Substitutions in a minibinder against ribosome silencing factor

The target is ribosome silencing factor from Desulfonatronovibrio.

Target sequence: MNDKPESLKKVNIILNNKLKMLGGLLSDKKARDILLFNVSNYSSVFEGIIVATAHGNRHCRALADHLLDEIKKQNLEYLGMEGYQEGEWILLDLNEIIIHLFTEETRLFYNLEGFWTKGSKIELTETPGTNS

Starting binder sequence: QEELIESLYEKIEEMREFMQEYARIYGEKLEESGEDDKEAIIEKIAKFVRPIFRIYLRKISAALEEILQQ

Predicted structure:
Amino acid sequence: MNDKPESLKKVNIILNNKLKMLGGLLSDKKARDILLFNVSNYSSVFEGIIVATAHGNRHCRALADHLLDEIKKQNLEYLGMEGYQEGEWILLDLNEIIIHLFTEETRLFYNLEGFWTKGSKIELTETPGTNS
Amino acid sequence: QEELIESLYEKIEEMREFMQEYARIYGEKLEESGEDDKEAIIEKIAKFVRPIFRIYLRKISAALEEILQQ
């Protein structure tokens, strides 16, 4: 157990800390129903996934703006954003982390649990801020 | 070299699995909808799939480039 590669343990800790930090920002800015997934052990394409609900289109765009500011402050990799103008579903591509911001109606329509049933979910029982 | 090709296969397979799960969920939405709603549902689902599919293609392309640099 303690003989697992140290680099893999460090990568998971760093990813989980990034997920928790971004989830904490979303909670501070009043996003609801925040889910954090570490899928690095189950996906060859994705590593971290964040899903959150905004109160409406304007709030969804505001959440994205706050995330972009934090991405710059933390010098995180950033590849682009989709859906910002409409604000119904905004995707931020941080390469290793994909963030989905939805209005509630749009989130219910897409049925997110169906898409990520194969992924490992990081439970933030005191959401946000707790992950192991 | 063989490890890189295996990684590429895993990415392609993962994209296939996503599309299969998406098709299952999509089919359920269409079965639950009225005929007049189906085109709107198709458009909403396409908006969700398109950017995710681009991410898969980007990762697959990067894996191919890594193989070619061997």

All structures here are predicted, and every binding outcome is computed from them rather than measured.

What happens when the binder takes Glu21Ile, Ile41Tyr and Pro51Met? Glu21 grazes target Gly114 and Phe115, Ile41 rests on target Phe109, and Pro51 lies against target Glu82 and Trp89.

The combination is predicted to be beneficial and becomes the baseline for comparison. Ile21 packs against target Phe115, Tyr41 keeps Phe109, and Met51 additionally reaches target Leu91. Greater nonpolar coverage may help, though no single substitution can be credited.

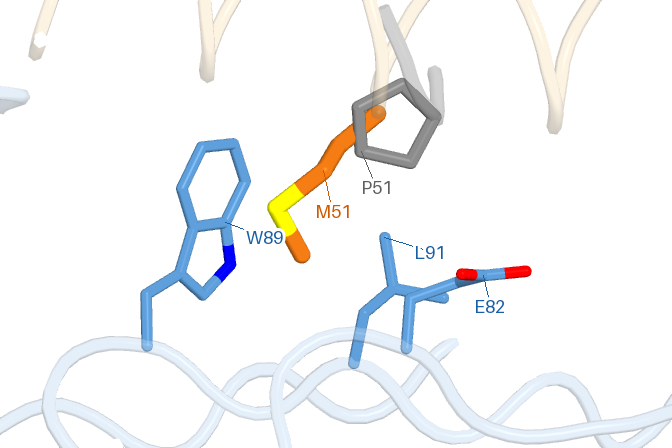
Pro51Met beside target Glu82, Trp89 and Leu91, with the old side chain gray, the new one orange and target residues blue. The close-ups each come from a single predicted structure, whose polar contacts are dashed; only those that persist from model to model count as bonds in the text.

How does Met51Gly fare, given that this second-helix methionine touches target Glu82, Trp89 and Leu91?

Predicted affinity is lower, so Met51 stays. Glycine only brushes target Leu91, probably leaving the hydrophobic patch uncovered and the helix more flexible.

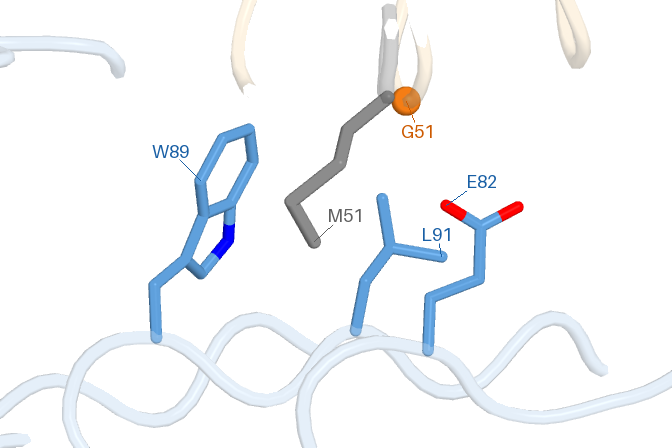
Met51Gly with target Glu82, Trp89 and Leu91.

What follows from Tyr41Trp, Lys47Met, Phe48Tyr and Ile52Glu? Tyr41 touches target Phe109, and the other three meet target Trp89. Lys47 also pairs with target Glu86, while Phe48 contacts target Tyr110 and Leu112.

The modelled interaction gets much weaker, and the baseline stands. The binder shifts, the Glu86 salt bridge disappears, and Tyr48 trades target Tyr110 for His100. Glu52 lands against target Phe46, where burying a charge could be costly.

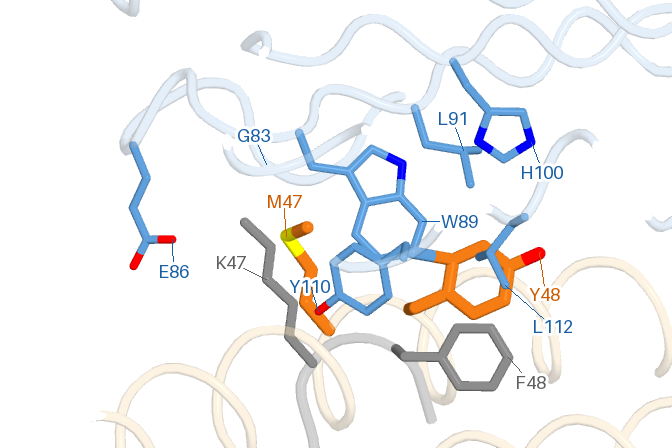
Phe48Tyr and Lys47Met near target Glu86, Trp89, His100 and Tyr110.

What does Leu57Met do at a second-helix position with no lasting target contact?

This mutant is expected to be a stronger binder, and Met57 is carried forward. It makes no lasting contact either, so the contacts do not explain the gain.

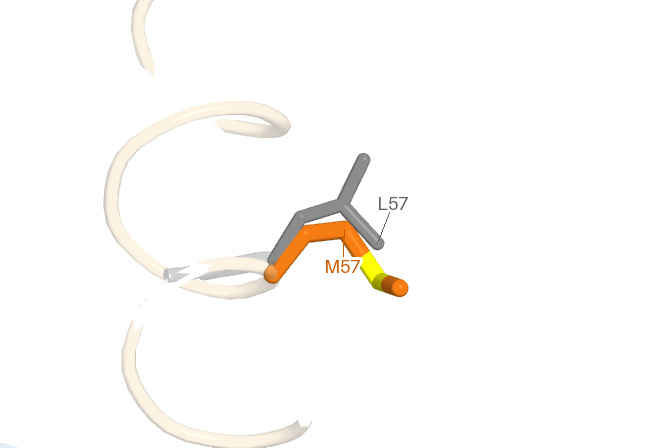
Leu57Met, with no target residue close enough to draw.

How do Ile21Glu, Tyr22Val and Arg58Phe compare? Ile21 touches target Phe115, Tyr22 packs against target Asn111, Leu112 and Phe115 and hydrogen-bonds to their backbone, and Arg58 contacts target Leu79 and Asp93.

Predicted affinity is far lower, and none is kept. Glu21 and Val22 still touch target Phe115, and Phe58 keeps Leu79. Losing the tyrosine's hydrogen bonds and the arginine's salt bridge to Asp93 is a plausible cause.

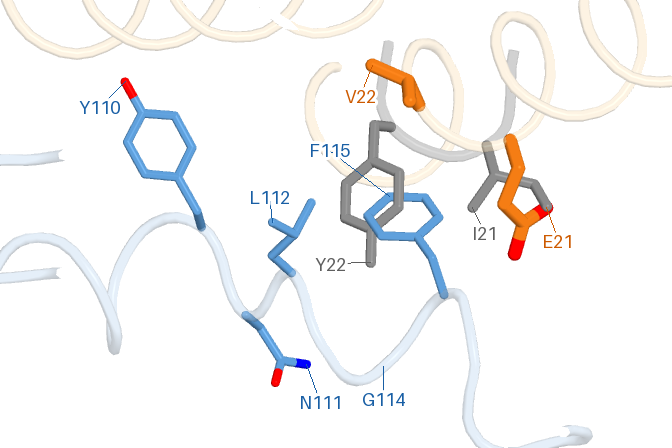
Tyr22Val and Ile21Glu near target Asn111, Leu112 and Phe115.

What about Glu3Arg, Phe18Asn, Lys29Met and Ile55Val? Glu3 has no regular partner, Phe18 meets target Phe115 and Trp116, Lys29 meets target Phe109, and Ile55 sits on target Phe46, Leu91 and Ile98.

The set is predicted to be strongly deleterious and is dropped. Met29 and Val55 retain those partners, but Asn18 loses both aromatic neighbors, making removal of the binder's ring the leading suspect.

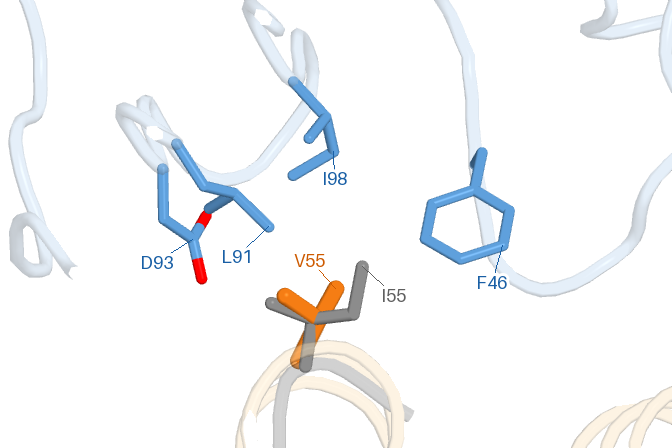
Ile55Val among target Phe46, Leu91, Asp93 and Ile98.

What results from Phe18Ala, Tyr22Phe and Tyr56Arg? Phe18 and Tyr22 engage the target around Phe115, while Tyr56 lies on target loop residues Val45 and Phe46.

A much weaker binder is expected, so the baseline holds. The binder docks differently, with Ala18 on target Val45, Phe22 on target Phe46, and Arg56 paired with target Asp93. Altering these aromatic anchors together probably undermines the original arrangement.

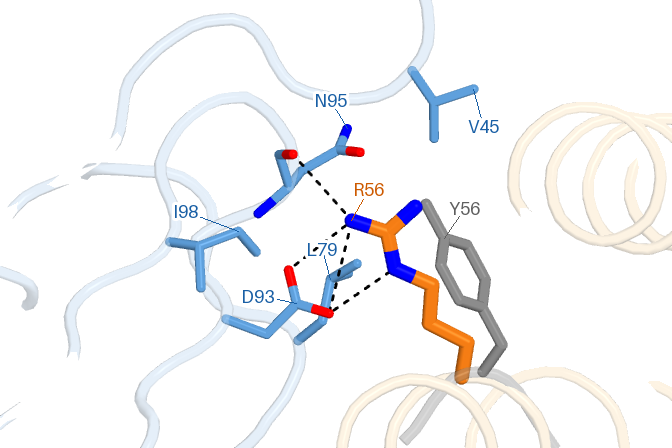
Tyr56Arg near target Leu79, Asp93 and Asn95, with the old binder laid onto the new pose.

How does the binder respond to Gln20Glu, Glu39Ala and Lys59Val? Only Lys59 consistently touches the target, packing against and hydrogen-bonding to its Val45 and Asn95.

The change is predicted to be roughly neutral and is not adopted. Val59 keeps only target Val45, but binder Arg58 now hydrogen-bonds to target Asn95, which may compensate.

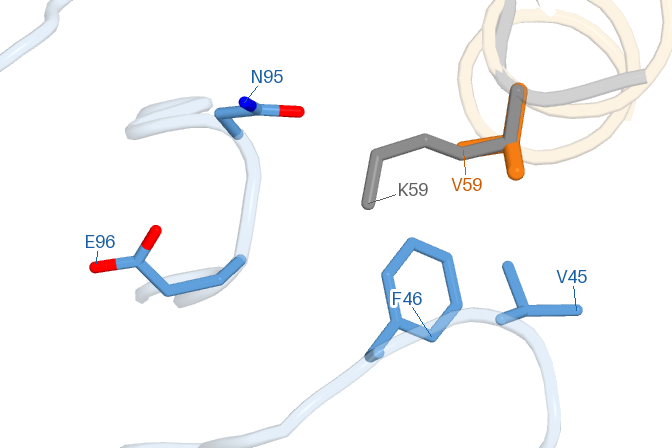
Lys59Val beside target Val45, Phe46 and Asn95.

What is the effect of Glu3Asp, Glu14Leu and Tyr56Leu? Glu3 lacks a stable contact, Glu14 hydrogen-bonds to target Ser43 and Ser44, and Tyr56 covers target Val45 and Phe46.

Predicted affinity falls sharply, and the mutant is discarded. It cannot be placed reliably on the target, so its contacts are unknown. Leucine cannot supply glutamate's hydrogen bonds or tyrosine's broad ring, which may loosen the hold on this loop.

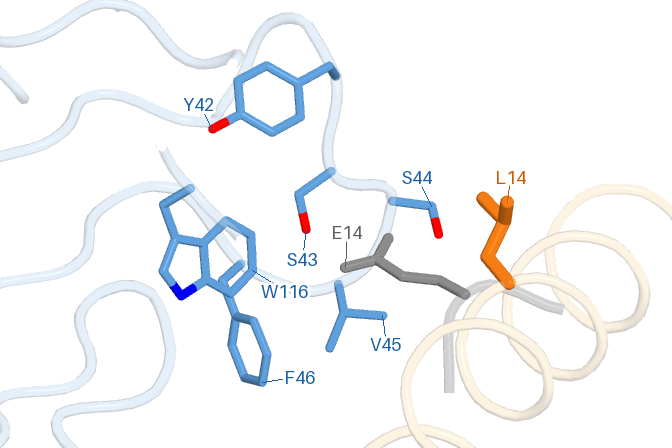
Glu14Leu near target Ser43, Ser44 and Val45, with the mutant laid onto the baseline pose.

Where do Lys29Ile, Lys44Met, Arg54His and Ile55Phe lead? Both lysines touch target Phe109, Arg54 forms a salt bridge with target Glu82, and Ile55 contacts target Phe46, Leu91 and Ile98.

They make the modelled interaction far weaker and are left behind. Ile29 and Met44 preserve the earlier contacts, but His54 disengages, and Phe55 exchanges target Leu91 for Val45 and Asp93. The lost charge pair or the added bulk could be responsible.

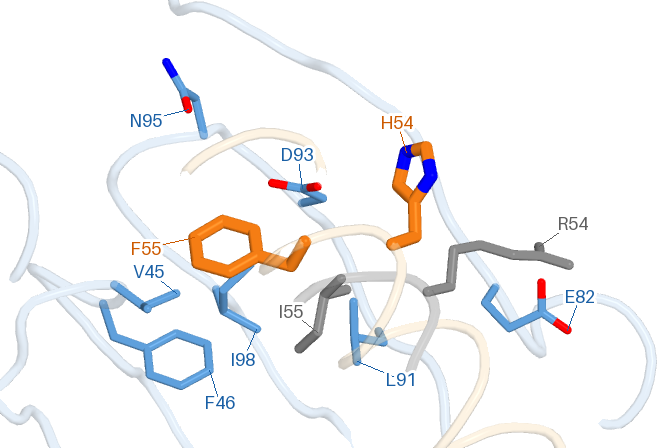
Ile55Phe and Arg54His near target Phe46, Glu82, Leu91 and Asp93.

What comes of Glu10Ala, Tyr41Val, Ile52Met and Ile55Ala? The Glu10 backbone bonds to target Ser44, Tyr41 touches target Phe109, Ile52 touches target Trp89, and Ile55 meets target Phe46, Leu91 and Ile98.

Predicted affinity is higher, and all four enter the baseline. Met52 adds target His100, Val41 keeps Phe109, and both alanines make only glancing contact. Binder Arg58 and Lys59 gain salt bridges to target Glu82 and Asp93, respectively. Methionine's reach and the room left by Ala55 may both contribute.

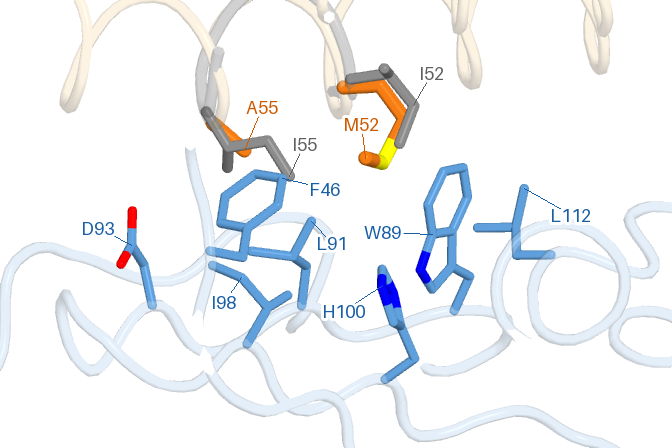
Ile55Ala and Ile52Met near target Phe46, Trp89, Leu91 and His100.

How does Lys59Met fare? The lysine now lies against target Val45, Phe46 and Asn95, pairs with Asp93 and bonds to the Asn95 backbone.

The substitution is predicted to be deleterious, so lysine remains. Methionine preserves the packing but neither polar interaction, suggesting that the charged tip matters here. The earlier mutant that tolerated valine had no such salt bridge to lose.

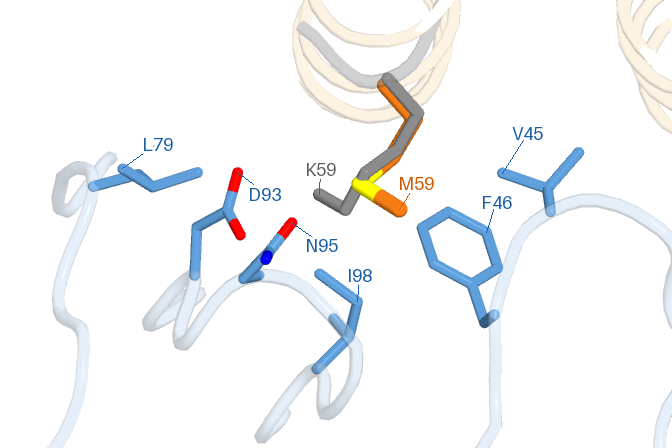
Lys59Met beside target Val45, Phe46, Asp93 and Asn95.

What do Lys11Arg, Tyr26Glu, Lys47Glu and Arg58Tyr do? Lys11 bonds to target Ser44, Tyr26 engages target Phe109 and Tyr110, Lys47 rests on target Trp89, and Arg58 pairs with target Glu82 and Asp93.

This mutant is expected to be a far weaker binder and is set aside. Arg11 loses the Ser44 bond, Glu26 disengages, Glu47 moves to target Tyr110, and Tyr58 forms neither salt bridge. Binder Tyr22 also loses hydrogen bonds, so the damage is probably spread across both helices.

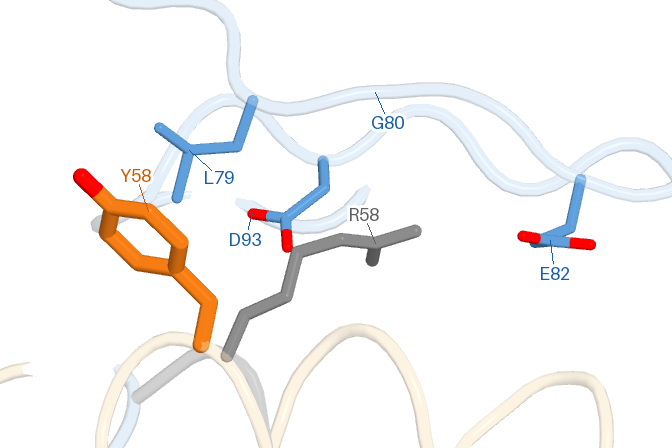
Arg58Tyr near target Leu79, Glu82 and Asp93.

What does Ile21Glu do alone, where the first-helix isoleucine touches target Phe115?

Predicted affinity is about the same, and the baseline keeps Ile21. Glu21 makes no persistent contact, which suggests that this packing is dispensable and contributed little to the first mutant's gain.

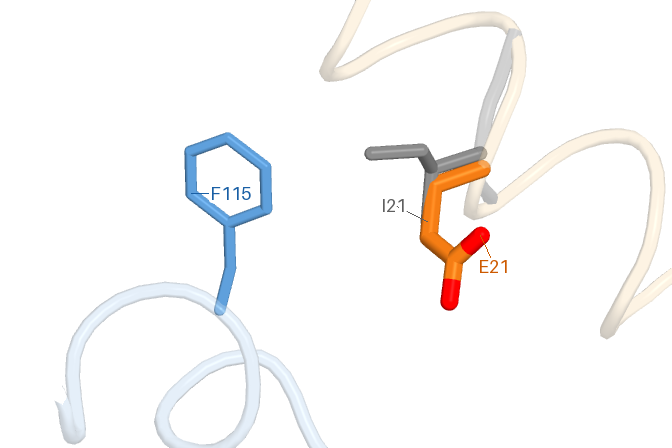
Ile21Glu beside target Phe115.

What happens with Ala10Glu, Gly34Pro, Met52Gln and Lys59Pro? Ala10 grazes target Ser44, Gly34 sits in the binder's loop without a regular partner, Met52 touches target Trp89 and His100, and Lys59 bonds to target Asp93 and Asn95.

The modelled interaction gets weaker, leaving the baseline unchanged. Glu10 regains its backbone bond to target Ser44, but Gln52 hardly packs and Pro59 keeps only target Val45. These losses may account for the result, along with proline's poor fit in a helix.

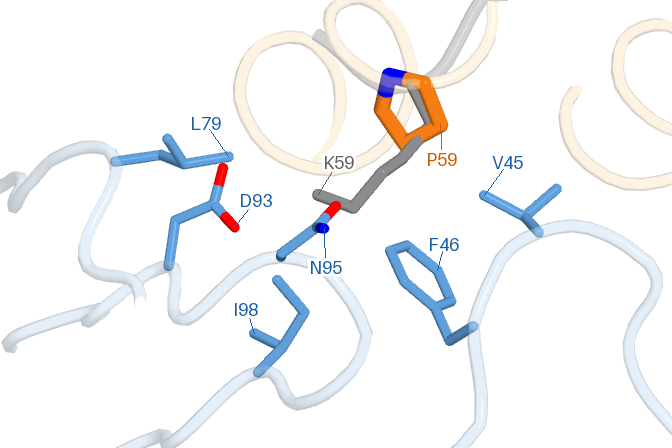
Lys59Pro near target Val45, Asp93 and Asn95.

How do Ala10Leu, Tyr26Trp, Lys44Arg and Tyr56His perform? Ala10 skims target Ser44, Tyr26 and Lys44 both engage target Phe109 and Tyr110, and Tyr56 covers target Val45 and Phe46.

Together they are predicted to be deleterious and are not retained. Arg44 adds bonds to target Glu105 and Thr106, while Leu10 and His56 keep the same neighbors. However, Trp26 lacks the bond to the target's Tyr110 backbone, and binder Tyr22 loses its bond to Phe115, perhaps outweighing the additions.

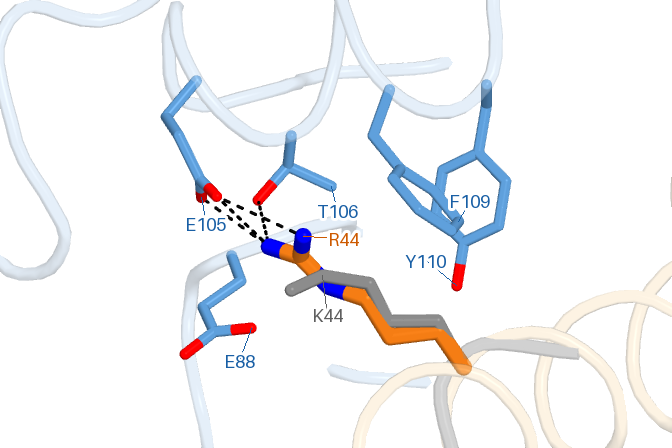
Lys44Arg near target Glu105, Thr106, Phe109 and Tyr110.

What follows from Glu14Val, Ala55Leu, Arg58Ile and Lys59Arg? Glu14 bonds to target Ser43 and Ser44, Ala55 brushes target Phe46, Leu91 and Asp93, and both basic residues pair with Asp93, with Arg58 also reaching target Glu82.

Predicted affinity is much lower, so the baseline stays. Arg59 preserves its salt bridge and Leu55 adds packing, but Val14 loses the serine hydrogen bonds and Ile58 loses both charge pairs. Those polar losses seem the likeliest cause.

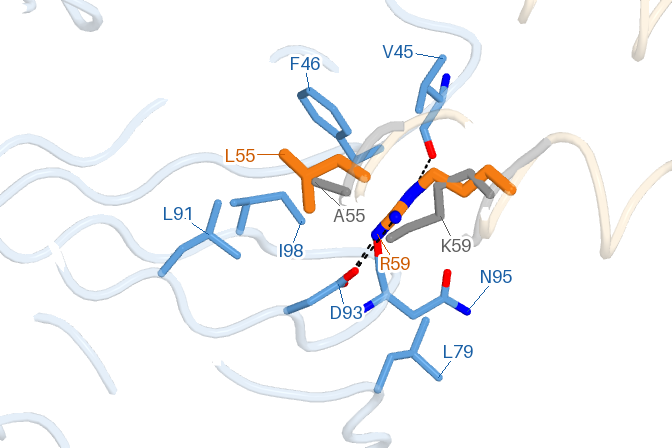
Lys59Arg and Ala55Leu near target Val45, Leu91, Asp93 and Asn95.

What about Tyr26Phe, Lys47Glu, Phe48Lys and Tyr56Ile? Tyr26 engages target Phe109 and Tyr110, Lys47 touches target Trp89, Phe48 sits among target Trp89, Tyr110 and Leu112, and Tyr56 meets target Val45 and Phe46.

The modelled interaction gets far weaker, and the mutant is rejected. No dependable placement emerges, so contacts cannot settle the cause, although a charge at position 48 probably suits its hydrophobic surroundings poorly.

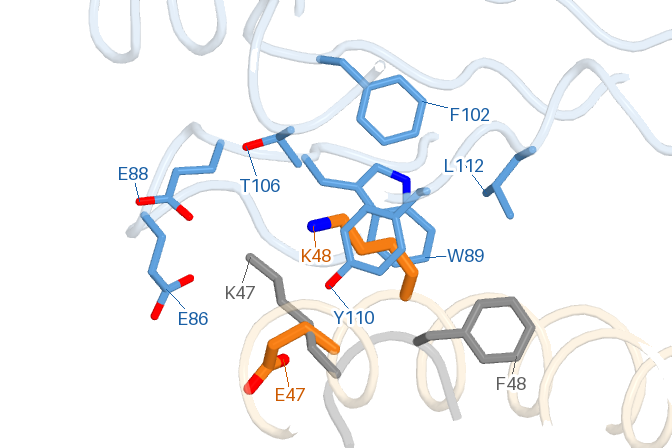
Phe48Lys and Lys47Glu near target Glu86, Trp89 and Tyr110, with the mutant laid onto the baseline pose.

The best design carries Glu10Ala, Glu21Ile, Ile41Val, Pro51Met, Ile52Met, Ile55Ala and Leu57Met, and is expected to bind far more strongly than the start.

Final binder sequence: QEELIESLYAKIEEMREFMQIYARIYGEKLEESGEDDKEAVIEKIAKFVRMMFRAYMRKISAALEEILQQ

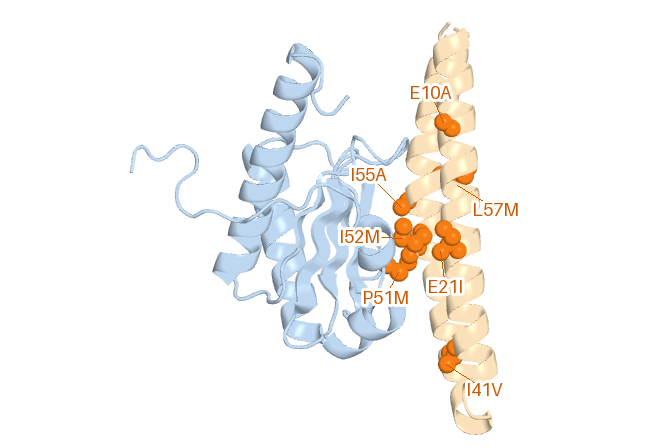
The final complex, with the target pale blue, the binder pale orange and side chains that differ from the start as orange spheres.

The predictions favor a hydrophobic binder face with specific polar anchors. Binder Phe48, Met51 and Met52 cover the area around target Trp89, while aromatic Phe18 and Tyr56 cover target Phe115 and Phe46, respectively. Tyrosines at binder positions 22 and 26 combine packing with bonds to the target backbone, Glu14 holds the target's serine loop, and basic residues at 54, 58 and 59 complement target Glu82 and Asp93. Single substitutions support Met51, Lys59 and, for unclear reasons, Met57, whereas the other preferences are inferred from combined changes.

Binder position 21 appears tolerant, and small side chains suffice at 41 and 55. The predictions disfavor glycine at 51 and combinations that put charges at 48 or 52, remove the aromatic anchors, or trade the established hydrogen bonds and salt bridges for packing alone.